User: The target is a bacterial lactoylglutathione lyase-like protein.

Target sequence: MRLLTALLAAALIAGCASNERTAPMATVGLVKIPVTDLAKAAAFYRESLGLKEEFAVVEYGWAQYETGAVPLCLYVPGKGGGNGVPGHCDSVHLVVENAAAFHDEVAKRCKSPVGAVMKSDDGGVFFEIRDPDGNTIKVMQRGK

Starting nanobody, numbered sequentially along the chain: EVQLVESGGGLVQAGGSLRLSCVASGINVDDVNMAWYRQPPGNERDWVATIIAHYIVYADSVKGRFTVSRDNAKNTLYLQMNSLEPEDTATYYCWDADRVIWGQGTLVTVSS

The predicted pose of the binder on its target:
Amino acid sequence: MRLLTALLAAALIAGCASNERTAPMATVGLVKIPVTDLAKAAAFYRESLGLKEEFAVVEYGWAQYETGAVPLCLYVPGKGGGNGVPGHCDSVHLVVENAAAFHDEVAKRCKSPVGAVMKSDDGGVFFEIRDPDGNTIKVMQRGK
Amino acid sequence: EVQLVESGGGLVQAGGSLRLSCVASGINVDDVNMAWYRQPPGNERDWVATIIAHYIVYADSVKGRFTVSRDNAKNTLYLQMNSLEPEDTATYYCWDADRVIWGQGTLVTVSS
Repeated sequence: MRLLTALLAAALIAGCASNERTAPMATVGLVKIPVTDLAKAAAFYRESLGLKEEFAVVEYGWAQYETGAVPLCLYVPGKGGGNGVPGHCDSVHLVVENAAAFHDEVAKRCKSPVGAVMKSDDGGVFFEIRDPDGNTIKVMQRGK
Repeated sequence: EVQLVESGGGLVQAGGSLRLSCVASGINVDDVNMAWYRQPPGNERDWVATIIAHYIVYADSVKGRFTVSRDNAKNTLYLQMNSLEPEDTATYYCWDADRVIWGQGTLVTVSS
């Protein structure tokens, strides 16, 4: 419904919709990936994956990327951002319009291994890549 | 309960200056990761500046023109905007990363 869609944009700020589609009680505010060397990891996300870097503060151990409504962030454990284990994060999926084309661009920029483009039985197209700590990023083609 | 309230927006001539305020309650501005964002009319929200611990970083488009500061006695984050251009026209938002909250925004309009 057009009115509810507009109210959902406002309701993420203001909180309420008027029919069965109500604003969620909570939303995801950010996602964060534990890394050991912030400068090295930030270079991977900025240069290899081509994400738009908002900022990186190496001395603090935090970096932040423009990835739509929810920023993707990097943090160094033990500096206040969390206590995750670098290399063990596999929970982040990036969605792109054309996974094979994106794969080819990443492979040109990245010296580390880039996973092969895969197709699932239902026609989904995706590949995986690992950051410098071994965290896994799955890149998925937007479904229709 | 945490709140962020922006103020200080308005209409200003190109080349002019404005100072935006973000008054916090329920948190201490001295110990948080805070940022300014802006949303130009009809466009997506853009990052402007971040203050994290004692580090301050700016978007390239505002560097040298905008300055972030804190006033701990007033629990307020400021954005001093100088040499304003029509492209700076936007609703400006204060954001707190620790609580993942936004203020209501304050509109800045820069006329040529």

Every structure here, and every gain, loss or tie in binding, is computed rather than measured.

True or false: the V57Y variant of the nanobody is predicted to bind less tightly than the starting design.

Expert: True, it is predicted to bind far less tightly. The binder's V57, in CDR2, rests against the target's F55 and V57, whereas the tyrosine variant cannot be placed reliably on the target. A large ring may not fit where a compact valine meets this strand. The starting design remains the current lead.

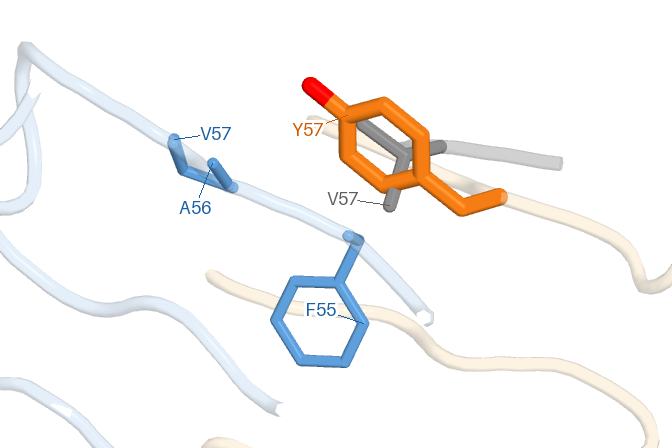
V57Y beside target F55, A56 and V57, with the old side chain gray, the new one orange and target residues blue. The close-ups each come from a single predicted structure, whose polar contacts are dashed; only those that persist from model to model count as bonds in the text.

User: Can a variant with T50E, Y55I and V100I out-bind the current lead?

Expert: No, it is predicted to fall far short. In the lead, T50 touches target F55, Y55 lies against target V57, E59 and Y60, and V100 meets target G29. The variant has no dependable binding position. A charge beside the F55 ring may be costly, but this step cannot separate the three replacements, and all are dropped.

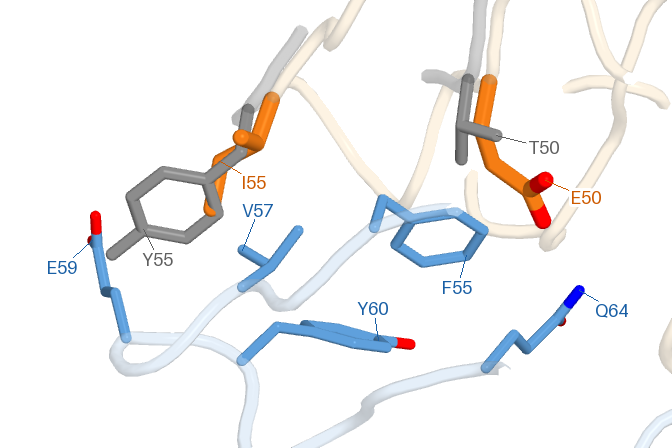
Y55I and T50E with target F55, V57, E59, Y60 and Q64.

User: After N33L, how well does this binder bind?

Expert: Better than before, by prediction. N33, in CDR1, only grazes target W62, while leucine settles against both F55 and W62. A nonpolar side chain probably suits these aromatic rings better than an amide does. The binder shifts and its I52 loses contact with W62. N33L joins the current lead.

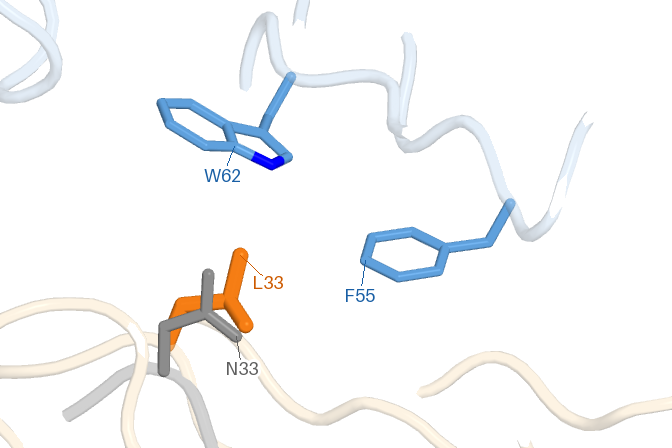
N33L with target F55 and W62.

User: Suppose T50D is introduced. What happens to binding?

Expert: Predicted binding decreases sharply. The CDR2 threonine sits against target F55, and with aspartate no trustworthy arrangement of the complex emerges. The likely cost is stripping water from a carboxylate next to a nonpolar ring, which could also apply to the earlier glutamate. T50 stays.

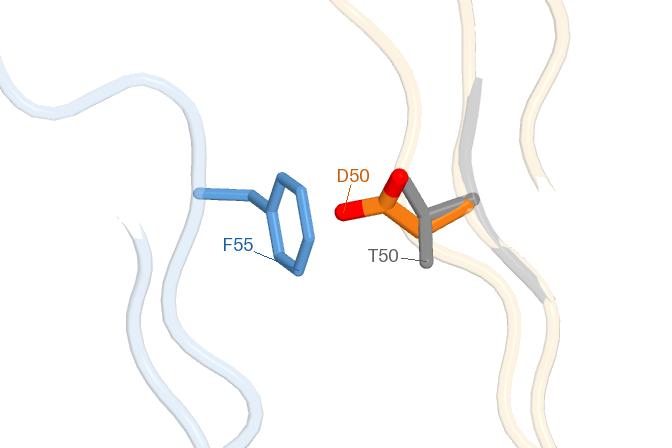
T50D near target F55, with the variant laid onto the earlier design's pose.

User: Do T50D, I52V and Y55D together improve complementarity at the interface?

Expert: No, modelled binding worsens greatly. The lead's I52 and Y55 both touch target V57 and Y60, and Y55 also meets target E59. The variant's placement is too uncertain to show new contacts. T50D is very damaging alone, and D55 might repel E59, so this step says little about I52V. The lead is unchanged.

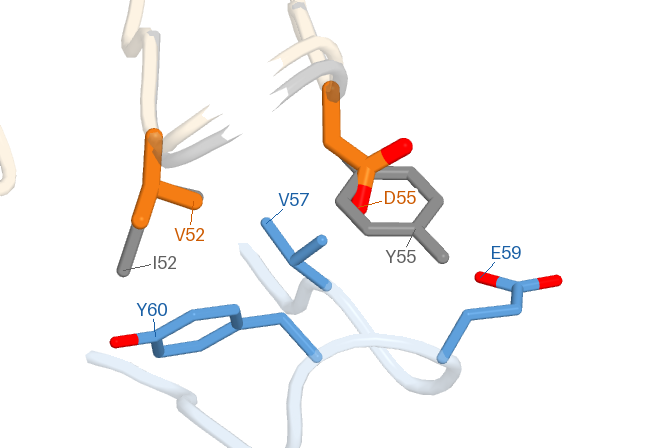
I52V and Y55D near target V57, E59 and Y60, with the variant laid onto the earlier design's pose.

User: True or false: the D30E variant binds less tightly than the current lead.

Expert: False; predicted binding is roughly equal. Neither side chain at this CDR1 position keeps in touch with the target, and the charge is the same. D30 is retained.

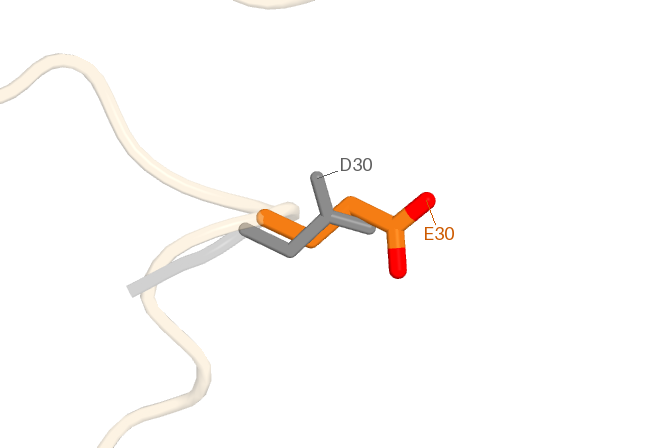
D30E, with no target residue close enough to draw.

User: Can the Y55T variant out-bind the current lead?

Expert: No, it is expected to fall short. The CDR2 tyrosine spans target V57, E59 and Y60. Threonine still touches V57 and forms a hydrogen bond to E59, but it loses Y60 and the binder moves. The new bond apparently cannot make up for the ring's broad surface, so Y55 stays.

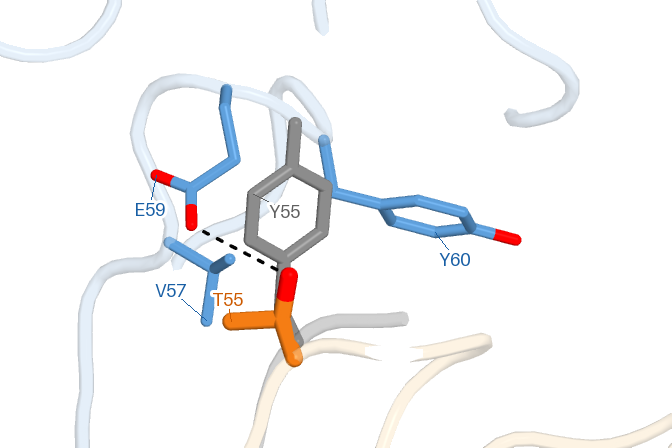
Y55T with target V57, E59 and Y60.

User: After I52V alone, how well does this binder bind?

Expert: Better than before, according to the prediction. Isoleucine and valine at this CDR2 position both contact target V57 and Y60, so the contacts don't explain the gain. Valine, one carbon smaller, may simply fit more easily. The current lead now carries N33L and I52V.

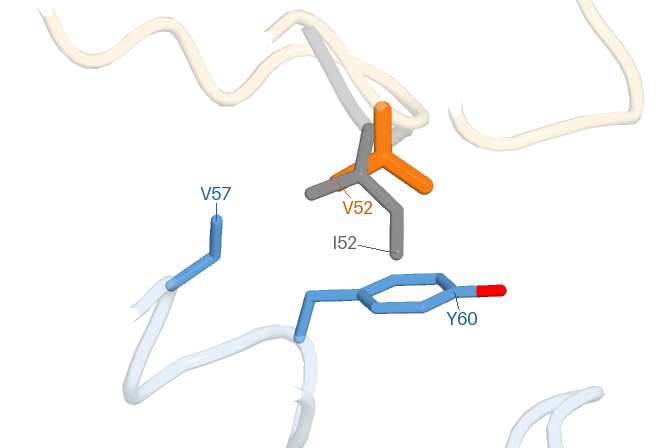
I52V with target V57 and Y60, with the old binder laid onto the new pose.

User: What happens to binding if D30E goes into this lead?

Expert: Computed binding stays put. Binder position 30 again has no lasting contact with the target, with either acid, and the replacement is left out.

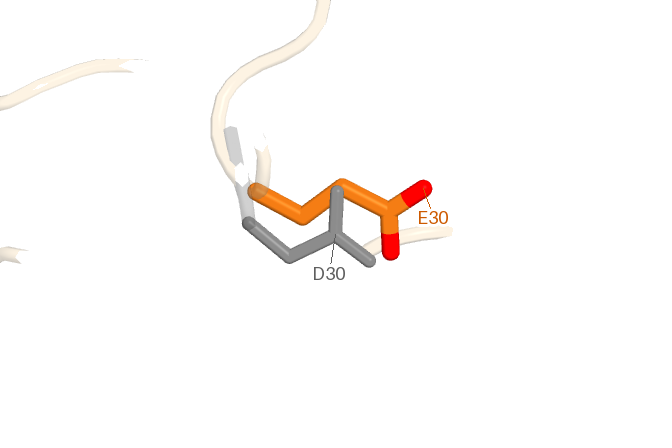
D30E, with no target residue within drawing range.

User: Do V32A, A97I and D98L improve complementarity at the interface?

Expert: Yes, predicted binding improves. In CDR3, A97 only brushes target L30, and D98 has no stable partner. Afterward, I97 lies against target F55 and W62, and L98 against target W62 and G81. Position 32, in CDR1, makes no consistent contact either way. The binder shifts, and its L33 gives up F55. Added nonpolar cover for the target's rings plausibly drives the gain, though no single replacement can be credited. All three enter the current lead.

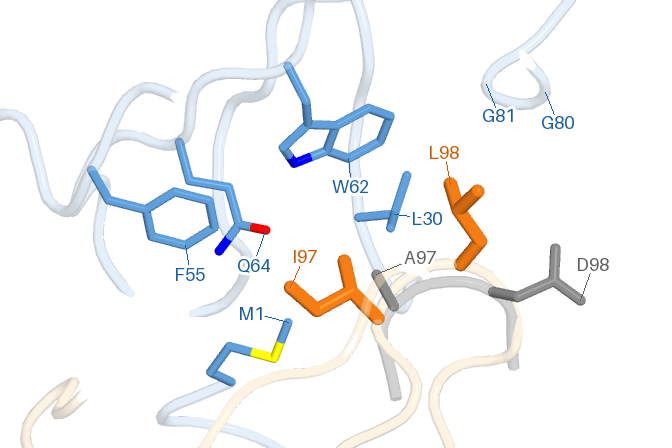
A97I and D98L with target residues including L30, F55, W62 and G81.

User: True or false: a variant with T50V, V52I and V57P binds less tightly than the current lead.

Expert: True, it is modelled as binding far less tightly. In CDR2, V50 keeps threonine's contact with target F55, I52 adds target W62, and P57 holds target V57 but loses F55. The binder's I97 also loses F55, although its L33 gains target Y60 and its W47 gains a hydrogen bond to the target's E54 backbone. Poorer coverage of F55 or proline's backbone constraint may be responsible, but the effects are entangled. None is kept.

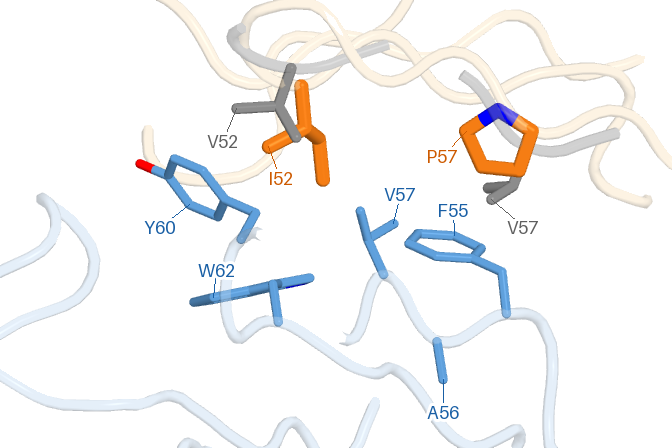
V52I and V57P with target F55, A56, V57, Y60 and W62.

User: Can the T50P variant out-bind the current lead?

Expert: No, it falls short in the prediction. Proline touches target V57 as well as F55, and binder W47 gains a hydrogen bond to the target's E54 backbone. However, binder Y37 no longer nestles against E54, binder V52 loses target V57, and binder V57 loses target F55. The rigid proline seems to unsettle its neighbours, and T50 stays.

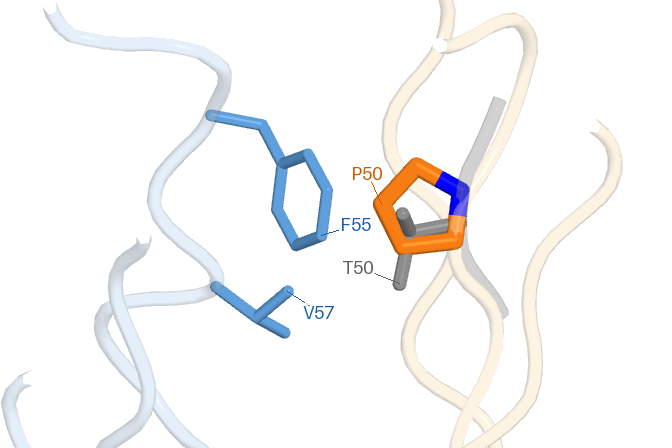
T50P with target F55 and V57.

User: After L33I, I97L and L98F, how well does this binder bind?

Expert: Much less well, by prediction. All three positions still touch target W62, but residue 97 trades target F55 for L30, and residue 98 loses target G81. The binder repositions, with its I33 and A53 reaching target Y60. Since all three side chains remain hydrophobic, shape probably matters here, though the blame cannot be divided. The lead is unchanged.

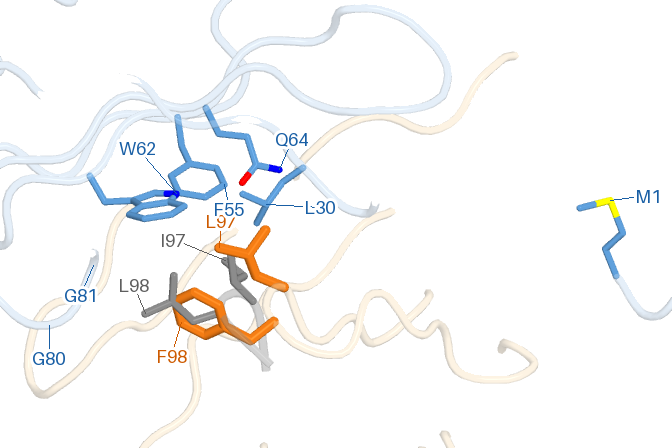
I97L and L98F with target residues including L30, F55, W62 and G81.

User: Suppose the next step introduces T50L, Y55H and W95Q. What happens to binding?

Expert: Predicted binding decreases. L50 still meets target F55. H55 keeps target V57 and E59, adding a hydrogen bond to E59, but loses Y60. Position 95, in CDR3, has no persistent contact before or after. As the binder shifts, its V52 loses target V57, its own V57 loses target F55 and V57, and its D46 approaches the similarly charged target E66. Binder L33 gains Y60, yet a looser CDR2 and charge repulsion may outweigh that. No replacement is isolated, and none carries forward.

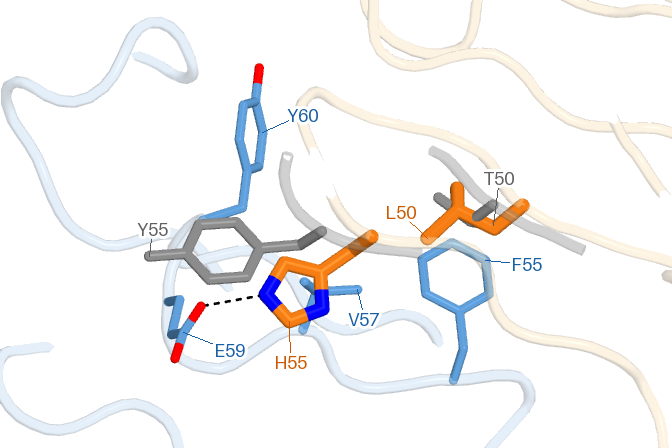
Y55H and T50L with target F55, V57, E59 and Y60.

User: Does V52I alone improve complementarity at the interface?

Expert: No, computed binding worsens. Both side chains touch target V57 and Y60, but with isoleucine the binder's L98 loses target G81. The extra bulk may subtly alter how the nanobody sits. This agrees with the earlier step in the opposite direction, and V52 stays.

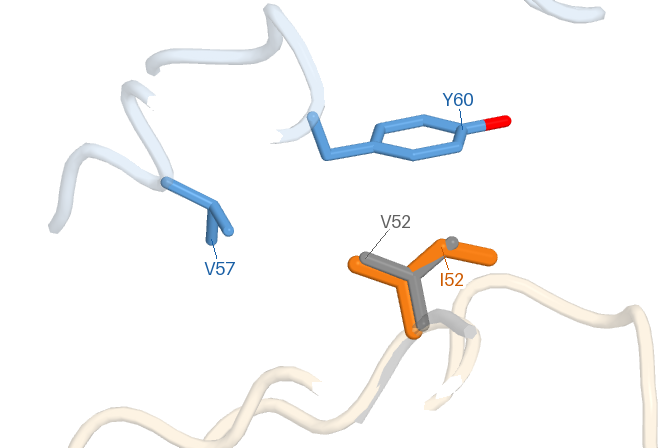
V52I with target V57 and Y60.

User: True or false: the N28S variant binds less tightly than the current lead.

Expert: False; the two are predicted to bind about equally. Neither asparagine nor serine at this CDR1 position engages the target consistently. The lead keeps N28.

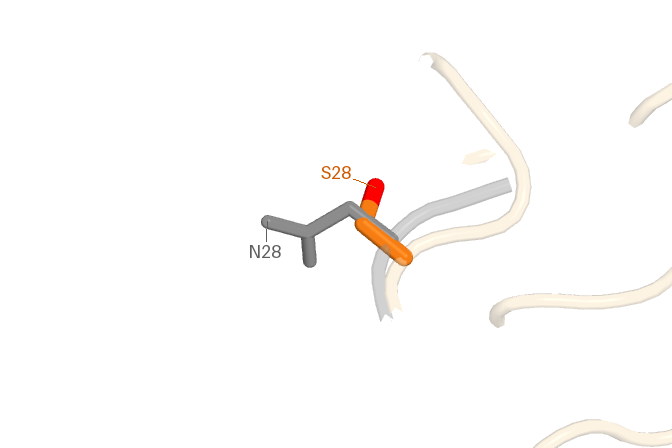
N28S, with no target residue near enough to show.

User: Can the L33Y variant out-bind the current lead?

Expert: No, it is predicted to fall far short. Tyrosine keeps leucine's contact with target W62, adds Y60, and forms hydrogen bonds to the backbone of target K79 and G81. The binder moves, its A53 gaining Y60 and its L98 losing G81. The contacts alone don't explain so large a loss, though making room for the ring may force a poorer overall fit. L33 stays.

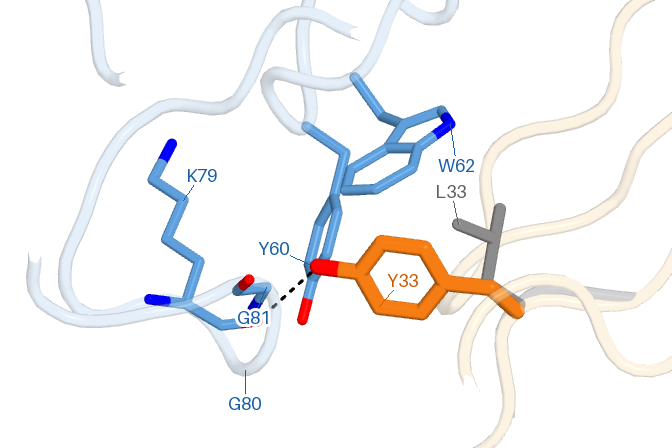
L33Y with target Y60, W62, K79, G80 and G81.

User: Which design comes out best overall?

Expert: The one carrying V32A, N33L, I52V, A97I and D98L: EVQLVESGGGLVQAGGSLRLSCVASGINVDDALMAWYRQPPGNERDWVATIVAHYIVYADSVKGRFTVSRDNAKNTLYLQMNSLEPEDTATYYCWDILRVIWGQGTLVTVSS

It is predicted to bind far better than the starting nanobody, with moderate confidence in the modelled interface.

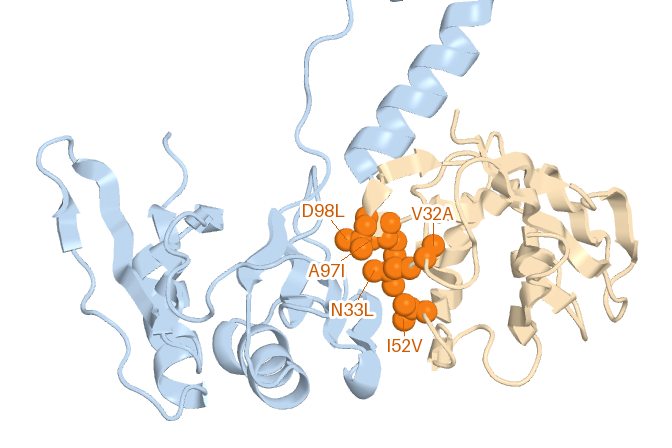
The whole final complex, with the target pale blue, the binder pale orange and side chains that differ from the start as orange spheres.

User: What does this target want from a binder?

Expert: The predictions favor closely fitting, mostly nonpolar cover over the target's F55, V57, Y60 and W62. On the binder, leucine at 33 meets W62, joined by isoleucine at 97, which also reaches F55, and leucine at 98. The evidence for those last two comes only from combined replacements. In CDR2, the favored set is an uncharged threonine at 50 against F55, compact valines at 52 and 57, and a tyrosine at 55 broad enough to span target V57, E59 and Y60.

The framework contributes too, although no step tests it. Binder Y37 forms hydrogen bonds to target E54 and Q64, W47 lies against target E54 and F55, and W102 meets target M1 and L4. In CDR3, V100 touches target G29.

The predictions argue against an acid or proline at binder position 50, tyrosine at 33 or 57, isoleucine at 52 and a small side chain such as threonine at 55. Conservative replacements at 28 and 30 make little difference. Overall, they favor side chains of suitable size and shape on the target's aromatic patch over extra hydrogen bonds that come with a disturbed fit.